Client: Which surface of the target does the binder cover?

Consultant: The target is a YchJ-like middle NTF2-like domain-containing protein from Gammaproteobacteria. The binder lies across an aromatic-rich patch formed by helix, strand and loop residues. All structures and binding effects here are predicted, not measured.

Client: The target sequence is MLKEVYCPCTQERLYHNCCQPYHNYTKRPNSAEQLMRSRYSAYALNLIDYIIKTWDPSTCPHFSTNKTHNTQWVKLIINRSWENKATHEAFVDFDAFYEQEGQMHRMHEISRFTKKDGGWLYLDGKVS

The starting design, an 85-residue minibinder, is MKKKKKLTIEEVLKELKEYIKKNPLTPKERVNKLAEFVKEKFSGDPITLLKEMENSKDPELKKLAEEFKRRYGVFGIILLLGDIQ

The predicted pose of the binder on its target:
Amino acid sequence: MLKEVYCPCTQERLYHNCCQPYHNYTKRPNSAEQLMRSRYSAYALNLIDYIIKTWDPSTCPHFSTNKTHNTQWVKLIINRSWENKATHEAFVDFDAFYEQEGQMHRMHEISRFTKKDGGWLYLDGKVS
Amino acid sequence: MKKKKKLTIEEVLKELKEYIKKNPLTPKERVNKLAEFVKEKFSGDPITLLKEMENSKDPELKKLAEEFKRRYGVFGIILLLGDIQ
């Protein structure tokens, strides 16, 4: 057993019991909230292929898959989530905190997700 | 040897507006072009750039910033920073 690390999305559960099964594709998220947490952890761990695979192709922007970034994501707070069953869309309202130049910054988003082929995909978000 | 000159926020927005004026672009293409300018020509914080666009009196800049943020999301904006440092 190698060193155990906490999952970025909670900082309370070990990665192998939290998001790693999603990142290695042994499990699929059952809700938009689960998908959101797994994507946050993927961003924190620079798992760009997971980010692209969980992004709806119609809205996915171009990314450089060969680059890493040095943003230190510190904390995720999910404020609420809900589903519109008529449209097969779901929403997650969250705050994400990152550190840059010794200062904590907060960004807010209401993310929109769609369910296709039995899996959840990120569509876009309203950022504030 | 040609070094790329890094542009200020004002210079990036000026070049972008001139490019769009000469080359009709869809909203999606405008977002992609902004991302290209940020990655290749800008050395500052893209979040600050987006704030300046949102506070601009130019409605086209405000719309572009809103669409850019909508499409990329919080984390996508950070991925655009890539290896800019």

The first mutant is V74A/I78M, in binder helix 5. V74 touches target W73, M107, E109 and V127, and I78 touches target T71 and W73. What happens?

Consultant: Predicted affinity rises, making this the incumbent, the best design so far and the base for further edits. A74 gives up W73 but keeps M107, V127 and a backbone hydrogen bond to E109. M78 adds target Y98 and M107. Its longer, flexible side chain may fill the space better, though the edits cannot be judged separately.

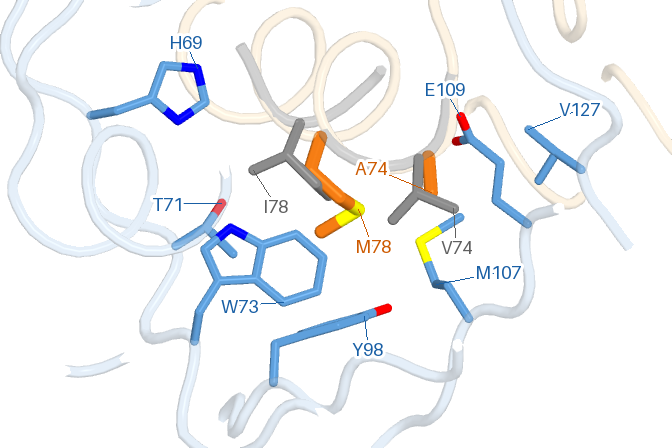
V74A/I78M near target W73, Y98 and M107, with old side chains gray, new ones orange and target residues blue. Here and below, any dashes link polar atoms that lie close in one sampled model; the text goes by what most predictions agree on, which may be fewer bonds.

Client: What about R70S/R71M/Y72H/F75L? In helix 4, R70 forms a salt bridge with target D124, R71 grazes target W55 and P61, and Y72 rests on target P61 and F63. F75 sits among target M36, Y40, Y43, W73, F94 and A96.

Consultant: This is a poorer predicted binder, so the incumbent stays. H72 keeps the ring contacts and M71 remains peripheral, but S70 loses the salt bridge and L75 no longer reaches M36, F94 or A96. Either loss could outweigh a new hydrogen bond from binder K28 to the target backbone.

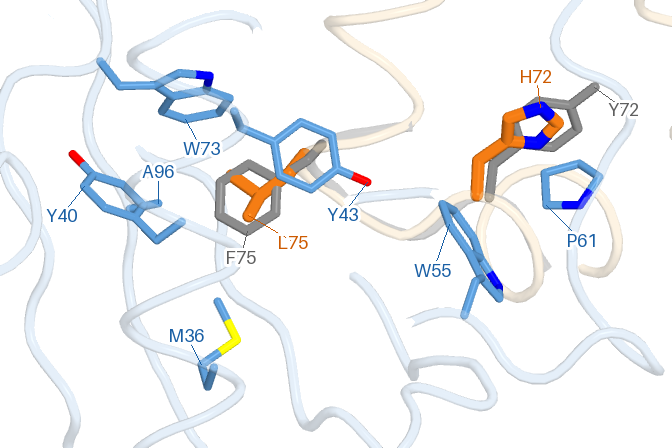
F75L and Y72H with target Y40, Y43, P61 and W73.

Client: And P24K/L79Q? Loop residue P24 has no lasting target contact, while L79, in helix 5, leans on target Y43, I48 and F63.

Consultant: Predicted affinity is about level, and neither edit is kept. K24 stays clear of the target. Q79 retains I48 and F63 and hydrogen-bonds to target K67, perhaps offsetting some lost hydrophobic contact.

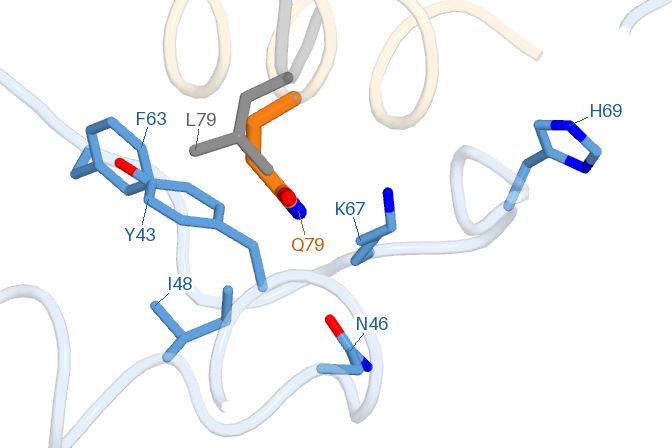
L79Q among target Y43, I48, F63 and K67.

Client: I9L/L79Q replaces the same leucine, along with a helix 1 residue away from the interface. How does it fare?

Consultant: It leaves predicted binding essentially unchanged, and the incumbent stands. Q79 now touches all of the leucine's partners and hydrogen-bonds to target N46. This position seems to accept a polar group.

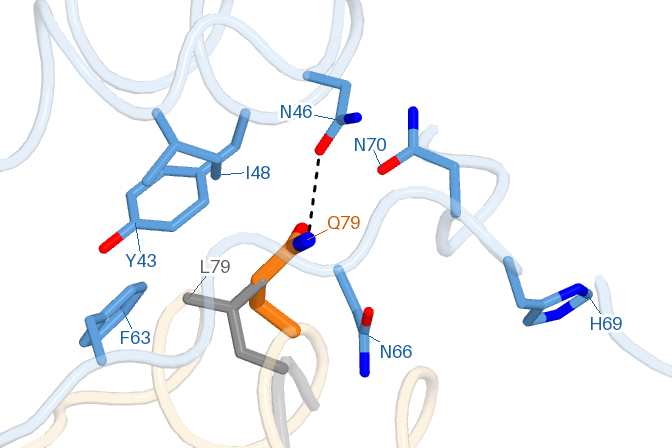
L79Q beside target Y43, N46, I48 and F63.

Client: What of M78H/L79E? M78 contacts target T71, W73, Y98 and M107, and L79 contacts target Y43, I48 and F63.

Consultant: The pair is expected neither to help nor to hurt, and is not adopted. H78 reaches the same partners as methionine. E79 loses I48 and F63 but forms a salt bridge with target K67, possibly an even trade.

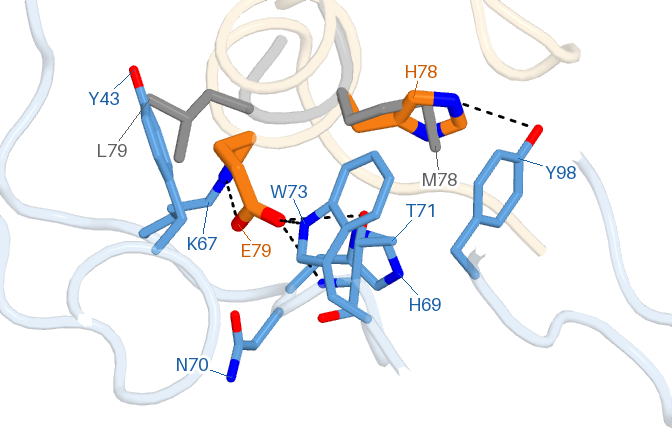
M78H/L79E with target Y43, K67, W73 and Y98.

Client: Next comes D45N/I47M/L79Q. Loop residue D45 has no steady partner, I47 in helix 3 just brushes target M107, and L79 has its same hydrophobic neighbors.

Consultant: These edits are predicted to boost binding, and all enter the incumbent. The neutral amide of N45 hydrogen-bonds to target Y98 and Q100, and M47 settles against M107. Q79 touches F63 and bonds to N46. Since L79Q makes little difference in the earlier mutants, the gain probably comes from N45, M47 or both.

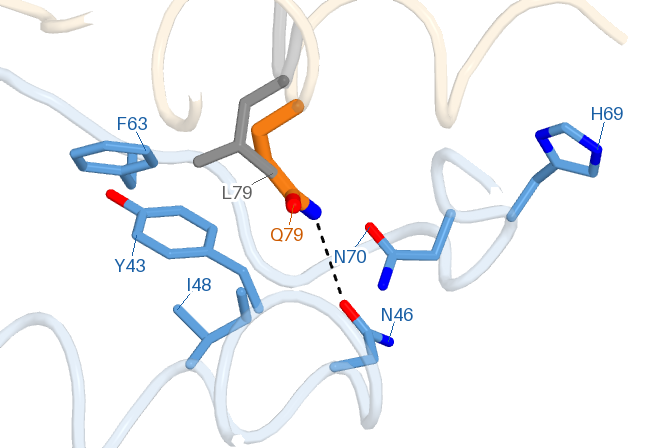
L79Q near target N46, I48 and F63.

Client: How about T48E/F75I/Q79S/D83N? T48, in helix 3, has no target partner. F75 occupies the pocket around target Y40 and W73, Q79 contacts target N46 and F63, and loop residue D83 grazes target H69.

Consultant: Predicted affinity is higher, so this becomes the incumbent. I75 keeps the pocket contacts except M36, and S79 touches Y43 and hydrogen-bonds to W73. Binder L80, though unedited, now lies against target Y43, W55 and F63. E48 and N83 make no steady contact. Smaller side chains at 75 and 79 may let the helix reseat and bring L80 in.

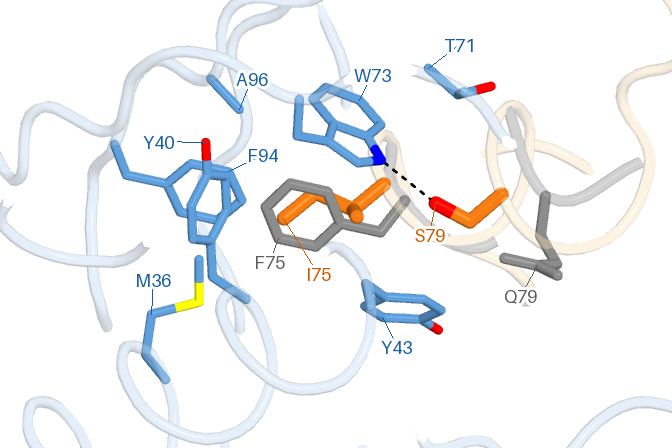
F75I and Q79S with target Y40, Y43, W73 and F94.

Client: What does I75F/L80A do? I75 contacts target Y40, Y43, W73, F94 and A96, and L80 contacts target Y43, W55 and F63.

Consultant: It is expected to hurt, and is dropped. F75 regains M36, but A80 reaches only F63, and binder S79 loses its bond to W73. Alanine probably leaves the aromatic patch underfilled, and the returning ring may also shift the helix.

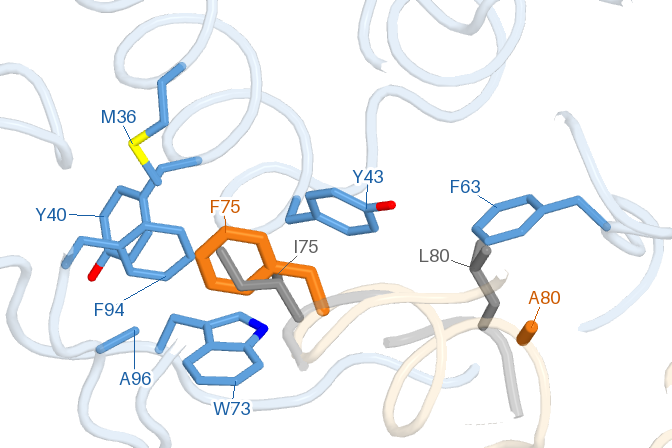
I75F/L80A among target M36, Y43, F63 and W73.

Client: And A35I/I84V? A35, in helix 2, has no stable target contact, while I84, in the binder's tail, rests on target Q100.

Consultant: Predicted affinity falls sharply, so the incumbent remains. I35 skims target H62, and V84 leaves Q100 and only grazes target T68. Such small contact changes do not explain the size of the drop.

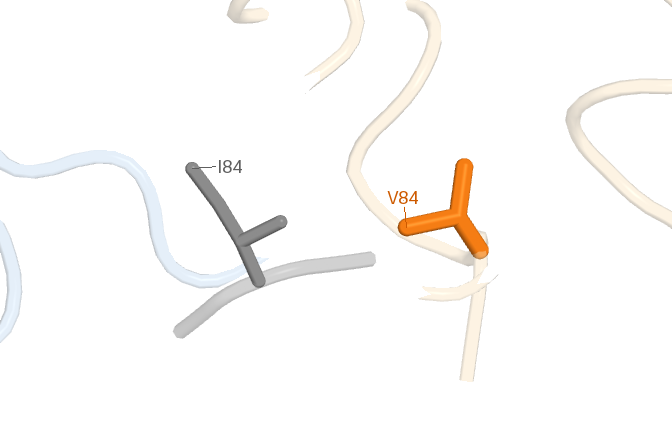
I84V, with the old binder laid onto the new pose and no target residue close enough to draw.

Client: N83S/Q85S also edits the tail. N83 has no steady partner, and Q85 touches target N70.

Consultant: Predicted binding hardly moves, and the incumbent is retained. Neither serine holds a target contact, which suggests that touching N70 contributes little.

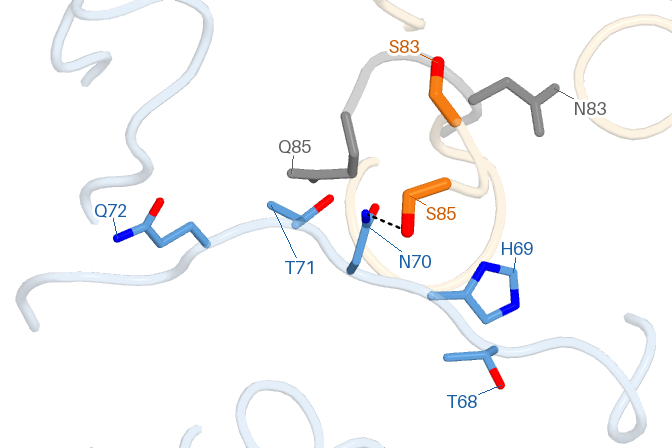
N83S/Q85S near target H69, N70 and T71.

Client: What about G73H/N83Y? G73, in the turn between helices 4 and 5, lies just within reach of target E109, Y122 and V127. N83 is free of the target.

Consultant: This is a far poorer predicted binder and is set aside. It has no reliable modelled pose, so new contacts cannot be read. The turn may need glycine's small size and backbone freedom, although the tyrosine could also be responsible.

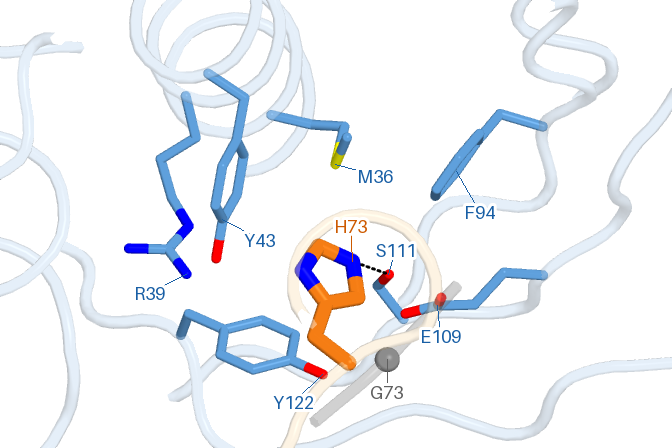
G73H with target R39, E109 and Y122.

Client: Now A35R/K69R/L80V/L81M. A35 and L81 have no steady target partners, K69 in helix 4 touches target V127, and L80 covers target Y43, W55 and F63.

Consultant: These are predicted to diminish binding greatly, and none is kept. R35 meets target H62, R69 keeps V127, and M81 stays out of contact. V80 retains only F63, while binder N45 and S79 lose their bonds to Y98 and W73. Shortening L80 is a plausible cause. So is enlarging A35, which this mutant shares with A35I/I84V.

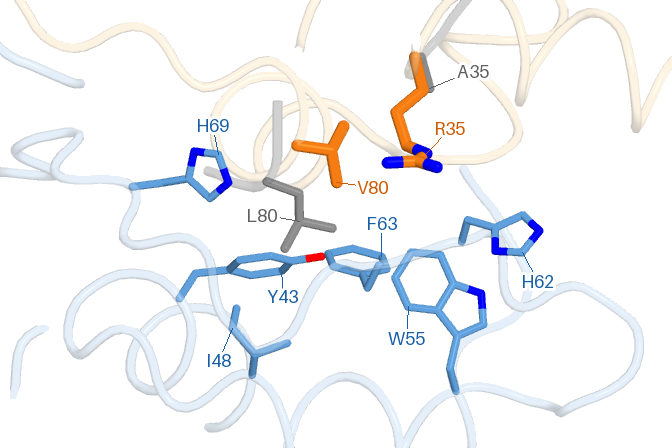
L80V and A35R with target Y43, W55, H62 and F63.

Client: How does K69M/G82H compare? K69 lies on target V127, and G82, in the tail, has no lasting contact.

Consultant: Predicted affinity is much the same, so the incumbent holds. M69 still lies on V127, and H82 only skirts target T71 and Q100. The V127 contact probably relies on the side chain's hydrocarbon portion more than its charge.

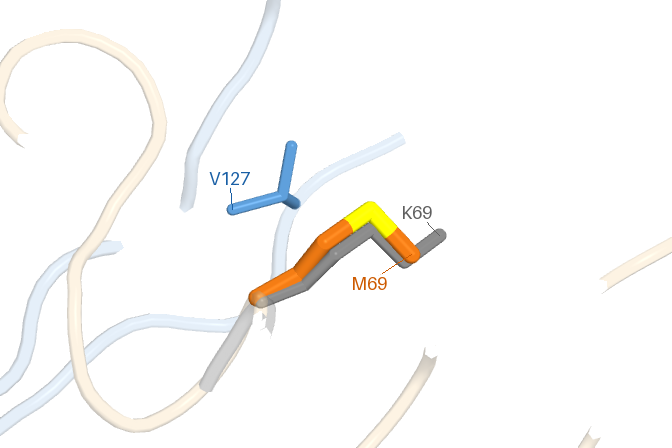
K69M beside target V127.

Client: And V31A/N32D/S79Q? In helix 2, V31 has no target partner and N32 brushes target H62. S79 touches target Y43 and hydrogen-bonds to target W73.

Consultant: Predicted affinity is lower, and the mutant is discarded. A31 makes no contact and D32 grazes target P61. Q79 gains hydrogen bonds, including to target N46, H69 and T71, but binder Y72 loses its bond to the H62 backbone. Extra hydrogen bonds may not repay the cost of accommodating glutamine, or the helix 2 edits may be at fault.

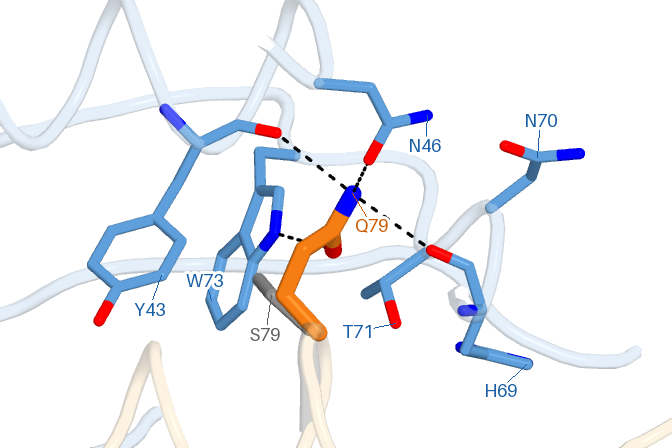
S79Q among target Y43, N46, T71 and W73.

Client: What happens with N45S/Y72P/I75P/N83D? N45 bonds to target Y98. Y72 rests on target P61 and F63 and bonds to the target H62 backbone. I75 fills the aromatic pocket, and N83 has no partner.

Consultant: Predicted affinity falls steeply, leaving the incumbent in place. No trustworthy pose emerges. The prolines are the likeliest cause, since they replace well-packed side chains and lack the backbone NH that helices use for hydrogen bonding.

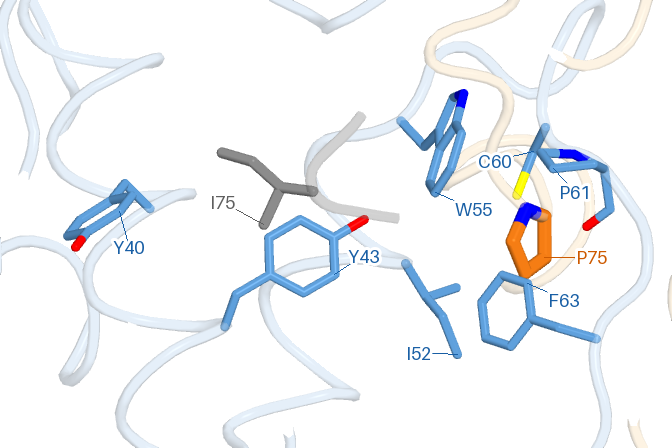
I75P near target Y40, Y43 and F63, with the mutant laid onto the incumbent's pose.

Client: What of I9L/I75F/S79Q? I9 is away from the interface, I75 sits in the pocket, and S79 contacts target Y43 and W73.

Consultant: The combination is expected to hurt and is not carried forward. F75 again reaches M36, and Q79 touches Y43, I48 and F63 and bonds to N46. Elsewhere, binder N45 loses Y98, M47 loses M107 and L80 loses Y43. This fits the idea that the larger pair disturbs how the binder sits, without singling out either edit.

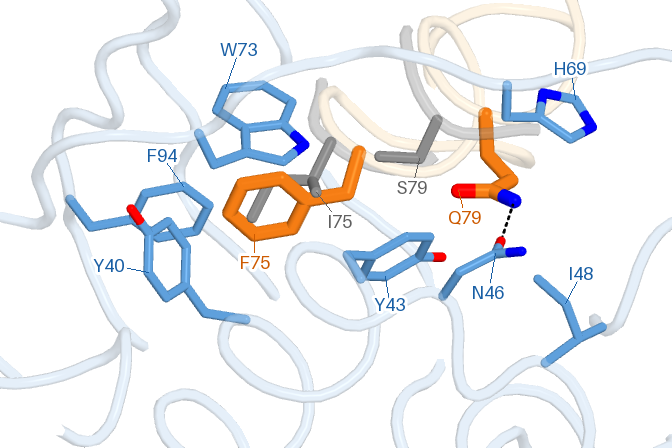
I75F and S79Q with target Y40, Y43, N46 and W73.

Client: Which design is best overall?

Consultant: The incumbent carrying D45N/I47M/T48E/V74A/F75I/I78M/L79S/D83N. Its predicted affinity is far higher than the starting design's, and its interface is modelled with confidence.

Its sequence is MKKKKKLTIEEVLKELKEYIKKNPLTPKERVNKLAEFVKEKFSGNPMELLKEMENSKDPELKKLAEEFKRRYGAIGIMSLLGNIQ

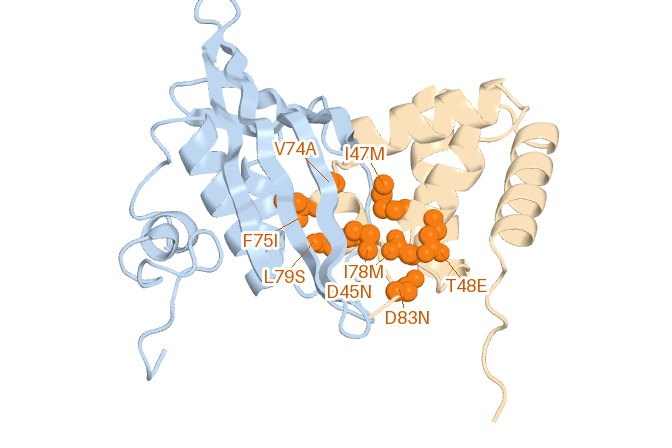
The final complex, with the target pale blue, the binder pale orange and side chains that differ from the start as orange spheres.

Client: So what does this target want from a binder?

Consultant: The predictions favor a closely fitted, mostly hydrophobic helix 5. Binder I75 fills the pocket of target Y40, Y43, W73, F94 and A96, L80 covers target Y43, W55 and F63, and M78 spans target T71, W73, Y98 and M107. Small residues accompany them: A74 against target V127, and S79 bonding to target W73.

Around that core, they favor binder R70 paired with target D124, an aromatic ring at 72 on target P61 and F63, an amide at 45 for target Y98, and methionine at 47 on target M107. Binder positions 69 and 85 look tolerant.

They argue against prolines at binder positions 72 and 75, bulk at 35 or 73, shortening L80, and restoring F75 or Q79 in the final design. Each of those changes comes bundled with others, so the individual warnings remain inferences.